Student: The nanobody covers a patch of helix, strands and neighbouring loops on an inhibitor I9 domain-containing protein from Trichoderma.

The target sequence is: MAASSIPTEQHPLSTTPGSEHDQASTTDLIPDRYIVQLQPGIDFIAHQQKVQRLLESSGALGGILPDSSLAAMGMYIVNMPANVANILQADGDVKAMQQDRYLPLESS

The starting binder is: QGQLVESGGGLVQPGGSLRLSCADAGSTGTIIVMGWYRQAPGKERELVARIFGLSDISYADFVKGRFTISRDNAKSTLYLQMNSLKPEDTAMYYCAKLIRGRGGSFVDYWGQGTRVTVSA

The two are predicted to dock like this:
């Protein structure tokens, strides 16, 4: 398990027939949100323009979410649909991508 | 605290080796990245090597197989084995980590650095 108690690659019920009972099964992954690692030395401004054009040409909503701590590490968060994320993952500027996750909840 | 303390730098001849260590004083969240960065005088800080997640390792092109990053989870320590050192590797070397904190924010922590000098 990658995160806390539920590590599902085969996230349960991603292909769901019943629909309503499936909302509880996607507790870890944040829909349409990815953490992107850039290859060393990539010009972030130029890359950001490329991502914007990809979103526009795909007819997709989304965009890069600013975060200075990620930028300091050569990384960023992007909102985009999974099919567009697959295209971005194949781009030569990208070292790796993974879908972002919710942190485990604390009792309050 | 999330404080990082580097050690192992020093003066070494070209072709020599050094092993840098980075002790992690503790984590207050999920570690997303741990890595080594360097900054030579008059230059911007640049990535040397990093581990994303459990085992996704990236090296800068200038490393060309000379350096190896590793992590000892039992000791909470990140290492950089540097072999075949060259004068252009002279720099301040920083350990860094990126934490996913409570509430979902990202926080970067940096050590104070350890100096590596490669000269005859």
């Amino acid at each position: 398990m990658a995160a806390s108690s539920i590590p599902t690659e085969q996230h349960p019920l991603s292909t769901t027939p019943g629909s309503e009972h499936d909302q509880a099964s996607t507790t870890d992954l944040i829909p349409d949100r990815y953490i992107v690692q850039l290859q060393p030395g990539i010009d972030f401004i130029a890359h950001q323009q490329k991502v914007q054009r990809l979103l526009e040409s795909s007819g997709a909503l989304g965009g890069i979410l600013p975060d200075s701590s990620l930028a300091a590490m050569g990384m960023y968060i992007v909102n985009m649909p999974a099919n567009v994320a697959n295209i971005l993952q194949a781009d030569g500027d990208v070292k790796a991508m993974q879908q972002d996750r919710y942190l485990p909840l604390e009792s309050s | 605290q999330g404080q990082l303390v580097e050690s192992g730098g020093g003066l070494v001849q070209p072709g020599g080796s050094l092993r840098l260590s980075c002790a992690d004083a503790g984590s207050t969240g999920t570690i997303i990245v741990m890595g080594w960065y360097r900054q030579a005088p008059g230059k911007e800080r640049e990535l040397v090597a990093r581990i994303f997640g459990l085992s996704d390792i990236s090296y800068a092109d200038f490393v060309k197989g000379r350096f190896t990053i590793s992590r000892d989870n039992a000791k909470s320590t990140l290492y950089l084995q540097m072999n075949s050192l060259k004068p252009e590797d002279t720099a301040m070397y920083y350990c860094a980590k990126l934490i996913r904190g409570r509430g979902g924010s990202f926080v970067d922590y940096w050590g104070q650095g350890t100096r590596v000098t490669v000269s005859a």

How do they meet?

Tutor: The structures are computed, and each change in binding reflects how a prediction model rates that mutant's interface, with nothing measured. Numbering runs sequentially along each chain, without an antibody scheme. The binder's CDR3 lies across the target's helical S69, L70 and M73, with framework residues also meeting M73. CDR2 faces the target's strand residues Q37 and K95.

Student: Binder S58, in CDR2, rests against target K95. What happens to binding if we go with S58D?

Tutor: It is predicted to improve greatly, and this mutant becomes the current lead. D58 forms a salt bridge with K95 and touches target P40, although binder L98 loses contact with target L70. Placing a negative charge beside the lysine probably explains the gain.

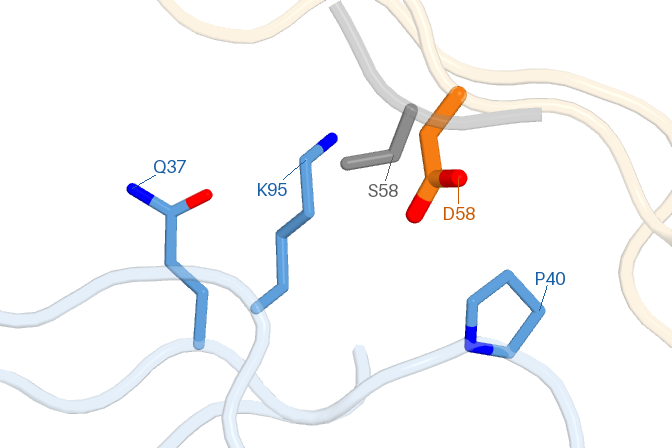
S58D is shown with the old side chain in gray, the new one in orange, and target Q37, P40 and K95 in blue. Here and below, any dashes link polar atoms that lie close in one sampled model; the text goes by what most predictions agree on, which may be fewer bonds.

Student: Binder R50, also in CDR2, hydrogen-bonds to the backbone of target L38 and M73. Is R50N likely to hurt the interaction?

Tutor: Yes, it is predicted to hurt badly. N50 bonds to target Q37 instead, while binder F52 picks up target A96 and binder L98 regains target L70. Asparagine seems too short to reach the backbone as arginine does.

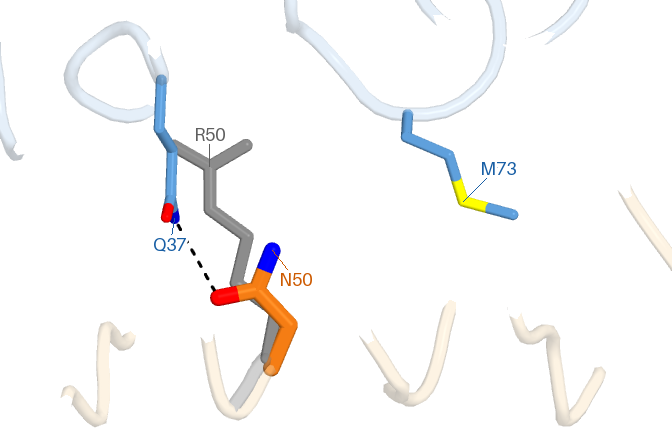
R50N is shown near target Q37 and M73, with the old binder laid onto the new pose.

Student: Binder L98, in CDR3, nestles against target S69, M73 and M75. Does L98I make a better or a worse binder?

Tutor: A far worse one in the prediction, which no longer settles on a reliable binding position. Isoleucine is just as greasy but branches closer to the backbone, so shape probably matters here.

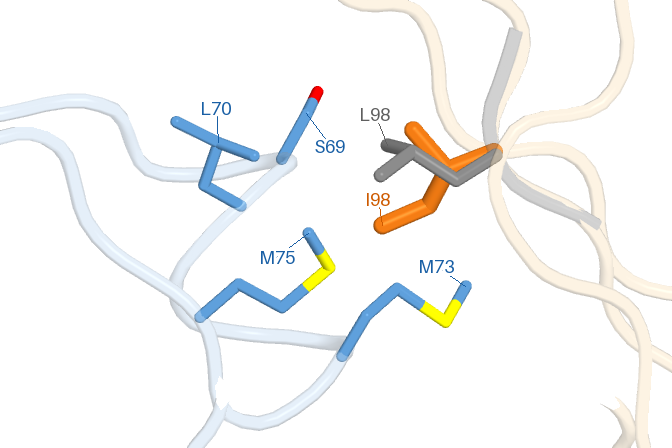
L98I is laid onto the earlier design's pose beside target S69, L70, M73 and M75.

Student: Could L98Y, replacing that same leucine against target S69, M73 and M75, weaken the interaction?

Tutor: Yes, it is expected to weaken it severely, and the mutant cannot be placed with confidence. A large, rigid ring with a polar tip may not fit where leucine does.

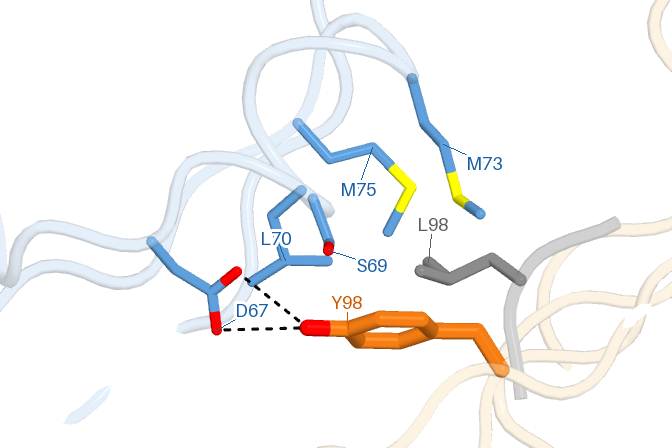
L98Y is shown with target D67, S69, L70, M73 and M75.

Student: Binder D56, in CDR2, makes a salt bridge with target K95. Briefly: D56S and binding?

Tutor: Predicted binding drops sharply, leaving no trustworthy complex to inspect. Serine is uncharged, so the lost attraction to K95 is the likely cause, even with binder D58 still present.

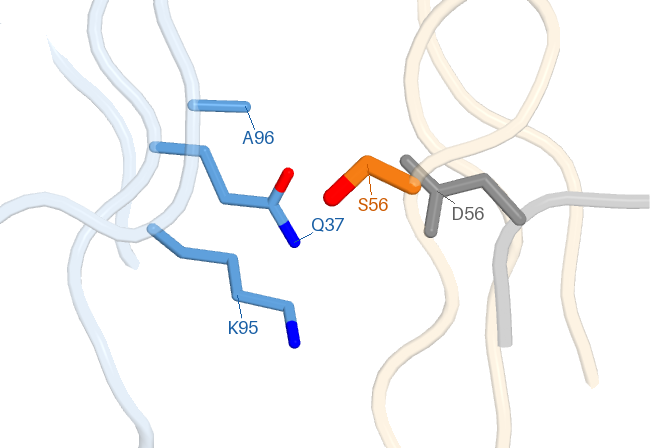
D56S is shown with target Q37, K95 and A96.

Student: Binder G104, in CDR3, just grazes target L103. Should G104L go into the affinity-maturation round?

Tutor: No, it seems to undermine modelled binding. The leucine does reach target I30 and R33, and binder R100 gains a hydrogen bond to the backbone of target R101. Those contacts don't explain the loss; perhaps the loop needs glycine's flexibility here.

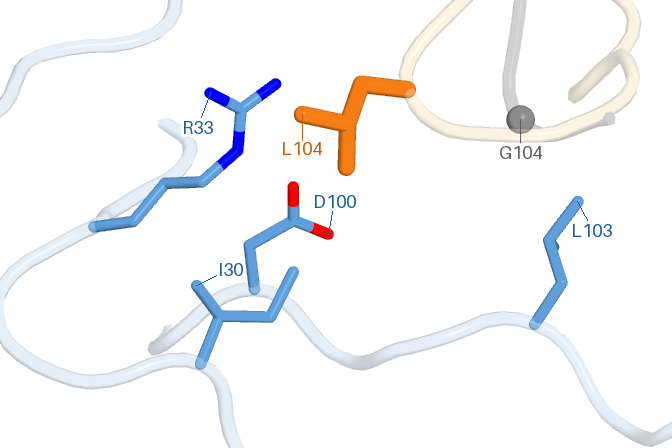
G104L is shown with target I30, R33, D100 and L103.

Student: Binder F52, in CDR2, lies against target Q37 and M75, while binder V107, in CDR3, only brushes target S69. What happens with F52D and V107L together?

Tutor: Predicted binding improves, and both mutations join S58D in the current lead. D52 has no lasting contact with the target, and L107 still only brushes S69. The contacts offer no explanation, and neither mutation can be credited separately.

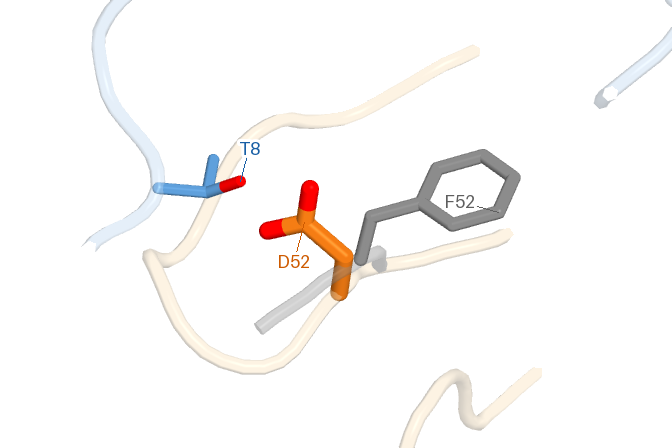
F52D is shown near target T8, with the old binder laid onto the new pose.

Student: Binder G101, in CDR3, makes only glancing contact with target L103. Is G101T likely to hurt?

Tutor: No, it is predicted to help, so the current lead takes it on. T101 holds no consistent target contact, and binder R102 loses a salt bridge with target E106. Threonine might restrain the loop usefully, but the contacts don't account for the gain.

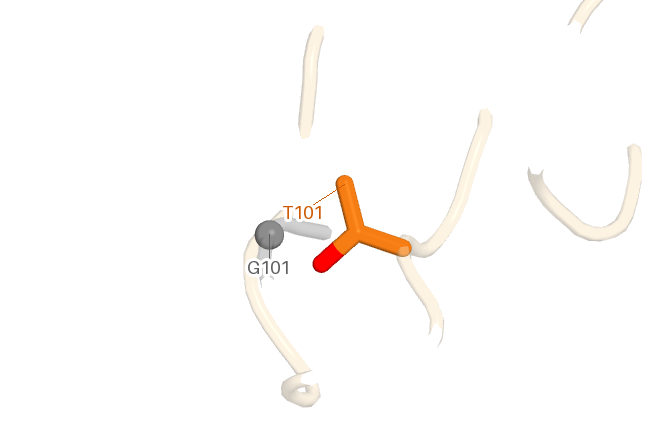
G101T is shown with no target residue close enough to be drawn.

Student: In the current lead, binder L98 sits against target S69 and M73. Is the binder better or worse with L98N?

Tutor: Much worse by prediction, with no dependable bound arrangement. Asparagine resembles leucine in outline but is polar, which probably suits the methionine poorly. Taken with isoleucine and tyrosine, this suggests that both shape and hydrophobicity count.

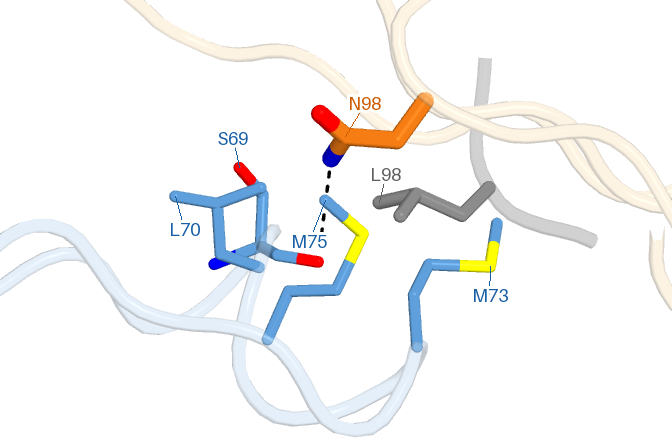
L98N is shown with target S69, L70, M73 and M75.

Student: Binder G103, in CDR3, has no regular partner on the target. Could G103S weaken the interaction?

Tutor: Unlikely; predicted binding stays similar, and the current lead keeps its glycine. The binder shifts, S103 skims target L103, and binder L98 recovers target L70. There appears to be room for a small side chain, with little to gain.

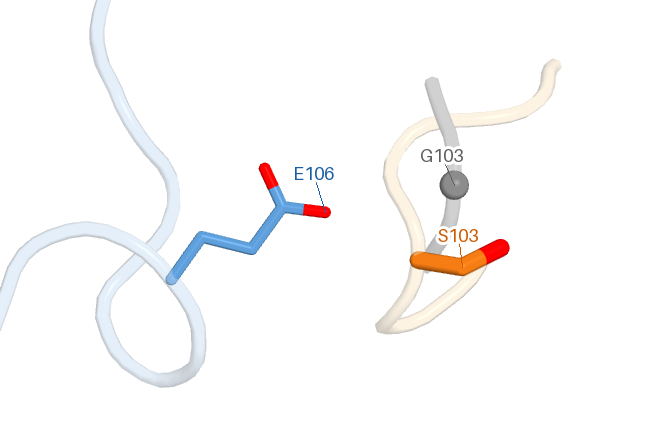
G103S is shown with target E106.

Student: Binder I32, in CDR1, touches target M75. Binder D108, in CDR3, presses against target S69 and hydrogen-bonds to it through both backbone and side chain. Briefly: I32M plus D108M, and binding?

Tutor: The pair heavily impairs computed binding, and the binder's placement becomes uncertain. Methionine cannot reproduce aspartate's side-chain bond to S69, which is a plausible cause, but I32M could contribute too.

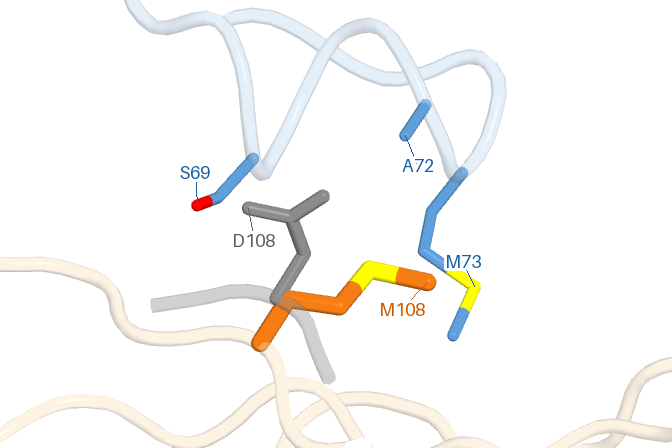
D108M is shown with target S69, A72 and M73.

Student: Binder R100, in CDR3, forms a salt bridge with target D100 but also lies near the positive target R33. Should R100E go into the maturation round?

Tutor: No, it is predicted to undermine binding severely, and no convincing complex emerges. Glutamate might suit R33, but it would turn the attraction to target D100 into repulsion. That salt bridge seems to matter more than the nearby like charge.

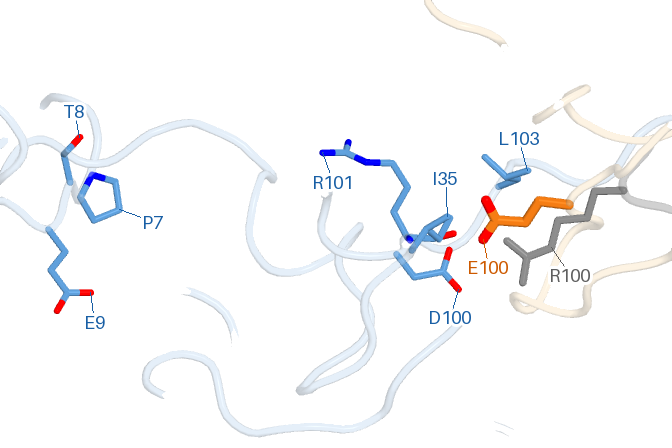
R100E is shown with target residues including I35, D100, R101 and L103.

Student: Binder F106, in CDR3, leans on target L70 and makes a backbone hydrogen bond to target S69. What happens if we go with F106N?

Tutor: Expected binding gets much weaker, with no reliable geometry to read. Asparagine could in principle keep the backbone bond, so losing the ring's hydrophobic contact is the likelier cause.

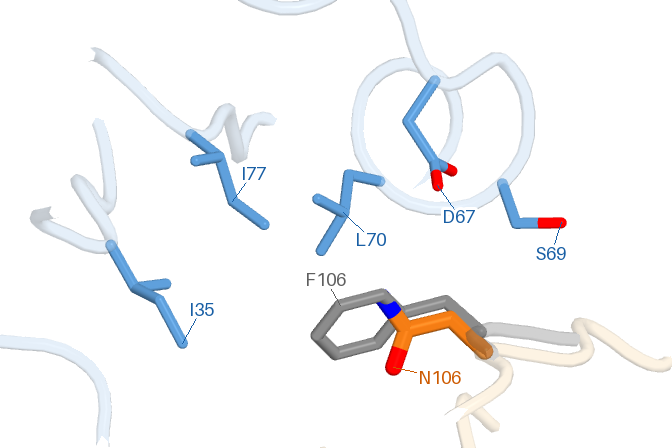
F106N is laid onto the earlier design's pose beside target I35, D67, S69, L70 and I77.

Student: Binder R100 pairs with target D100, and binder D108 bonds to target S69. Are R100E and D108V together likely to hurt?

Tutor: Yes, the predicted loss is large, and the binding position is unresolved. Valine cannot hydrogen-bond through its side chain, but R100E is already very damaging alone, so this mutant says little about D108V itself.

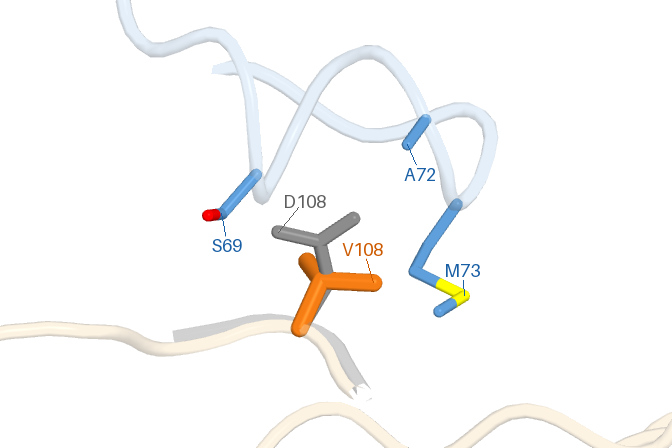
D108V is laid onto the earlier design's pose beside target S69, A72 and M73.

Student: Binder Y59, in CDR2, scarcely reaches target P40. Does Y59L give a better or a worse binder?

Tutor: Neither; it is predicted to stay comparable and isn't carried forward. The binder resettles, L59 remains at the fringe of P40, and binder R50 gains a hydrogen bond to the backbone of target M73. The position is probably too peripheral for this swap to matter.

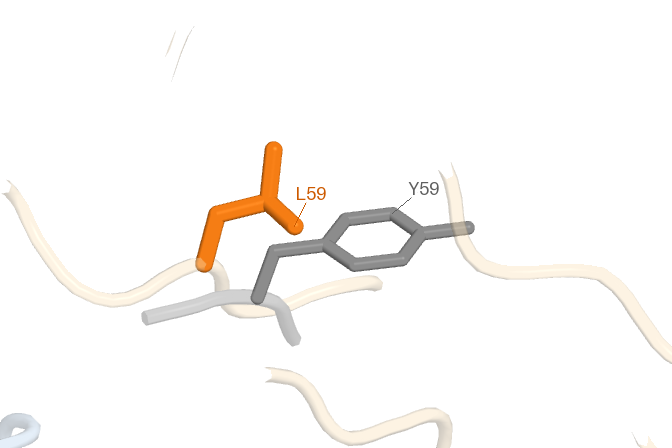
Y59L is shown with no target residue near enough to be drawn.

Student: Binder D58 lies against target K95 and forms a salt bridge with it. Could D58E weaken the interaction?

Tutor: Yes, modelled binding weakens greatly. E58 still touches K95 and now hydrogen-bonds to target Q37, but the salt bridge is gone. The binder shifts, bringing its R100 against target L103, while its R50 loses the backbone bond to target L38. The charge is unchanged, so glutamate's extra length probably spoils the geometry.

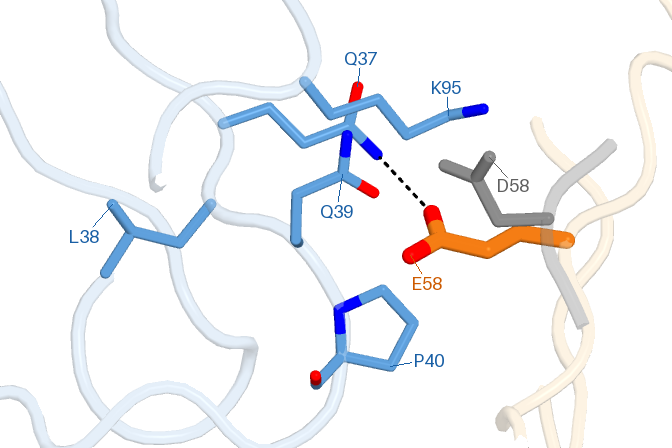
D58E is shown with target Q37, L38, Q39, P40 and K95.

Student: Binder R50 lies along target Q37 and bonds to the backbone of target L38, while binder L98 meets target S69 and M73. Briefly: R50F plus L98W, and binding?

Tutor: They are predicted to impair it greatly, with no credible fit. Phenylalanine lacks arginine's hydrogen-bond donors, and tryptophan may crowd the helix. Either mutation, or both, could be responsible.

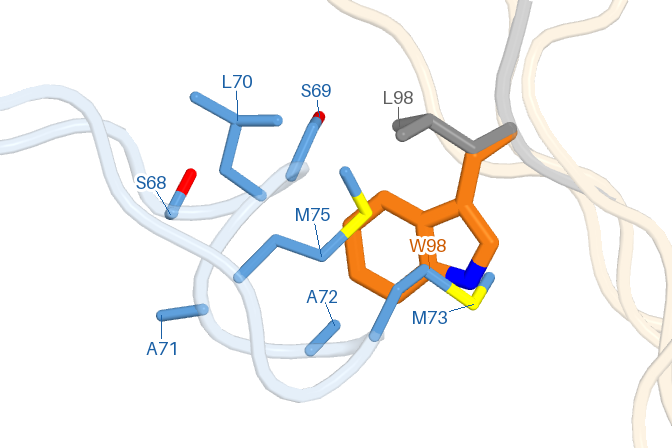
L98W is laid onto the earlier design's pose beside target residues including S69, L70, M73 and M75.

Student: Binder R100 bridges to target D100 while sitting close to target R33. Should R100V go into the maturation round?

Tutor: No, computed binding falls steeply, and the bound structure is too uncertain to interpret. Neutral valine fares badly just as glutamate does, suggesting that losing arginine's reach and positive charge is costly even without added repulsion.

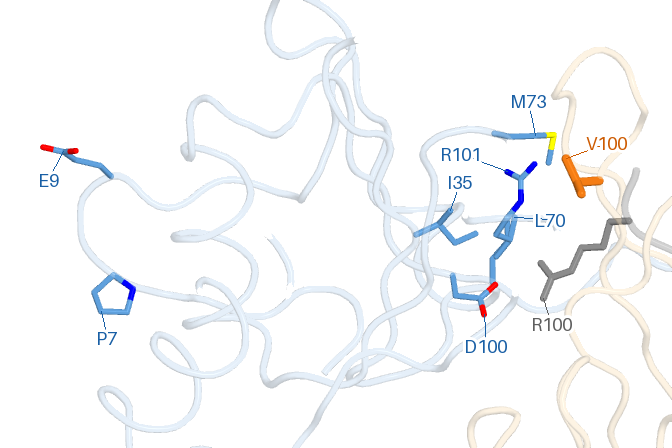
R100V is shown with target residues including I35, L70, M73 and D100.

Student: Which design ranks highest overall?

Tutor: The current lead, carrying F52D, S58D, G101T and V107L. Its predicted binding is far better than the starting binder's, and its interface is modelled with confidence.

Its sequence is: QGQLVESGGGLVQPGGSLRLSCADAGSTGTIIVMGWYRQAPGKERELVARIDGLSDIDYADFVKGRFTISRDNAKSTLYLQMNSLKPEDTAMYYCAKLIRTRGGSFLDYWGQGTRVTVSA

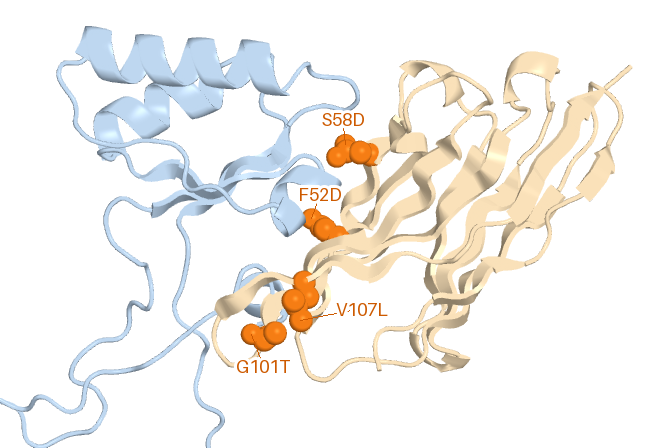
The whole final complex is shown with the target in pale blue, the binder in pale orange, and the side chains that differ from the start as orange spheres.

Student: So what does this target want from a binder?

Tutor: At the helix, the predictions favor well-fitted hydrophobic side chains: leucine at binder position 98 against target S69 and M73, and phenylalanine at 106 against target L70. Binder V33, Y37, A96 and W110 also surround target M73, and binder I32 covers target M75. Binder D108 hydrogen-bonds to target S69 and looks worth keeping, though it is never mutated alone.

Around that core, they favor polar partners of suitable length: aspartate at binder position 58 for target K95, arginine at 50 for the backbone of target L38, and arginine at 100 for target D100. Binder D56 is also preferred to serine, although its salt bridge is not among the final design's contacts.

Binder positions 59, 101 and 103 tolerate the mutations tried, as do 52 and 107 changed together. The predictions disfavor reshaping binder L98, putting asparagine in place of its L98 or F106, giving up arginine at 50 or 100, lengthening its D58, and putting leucine at 104. Even mutations as conservative as L98I and D58E carry a large predicted cost, so side chains here seem to need a matching shape as well as matching chemistry.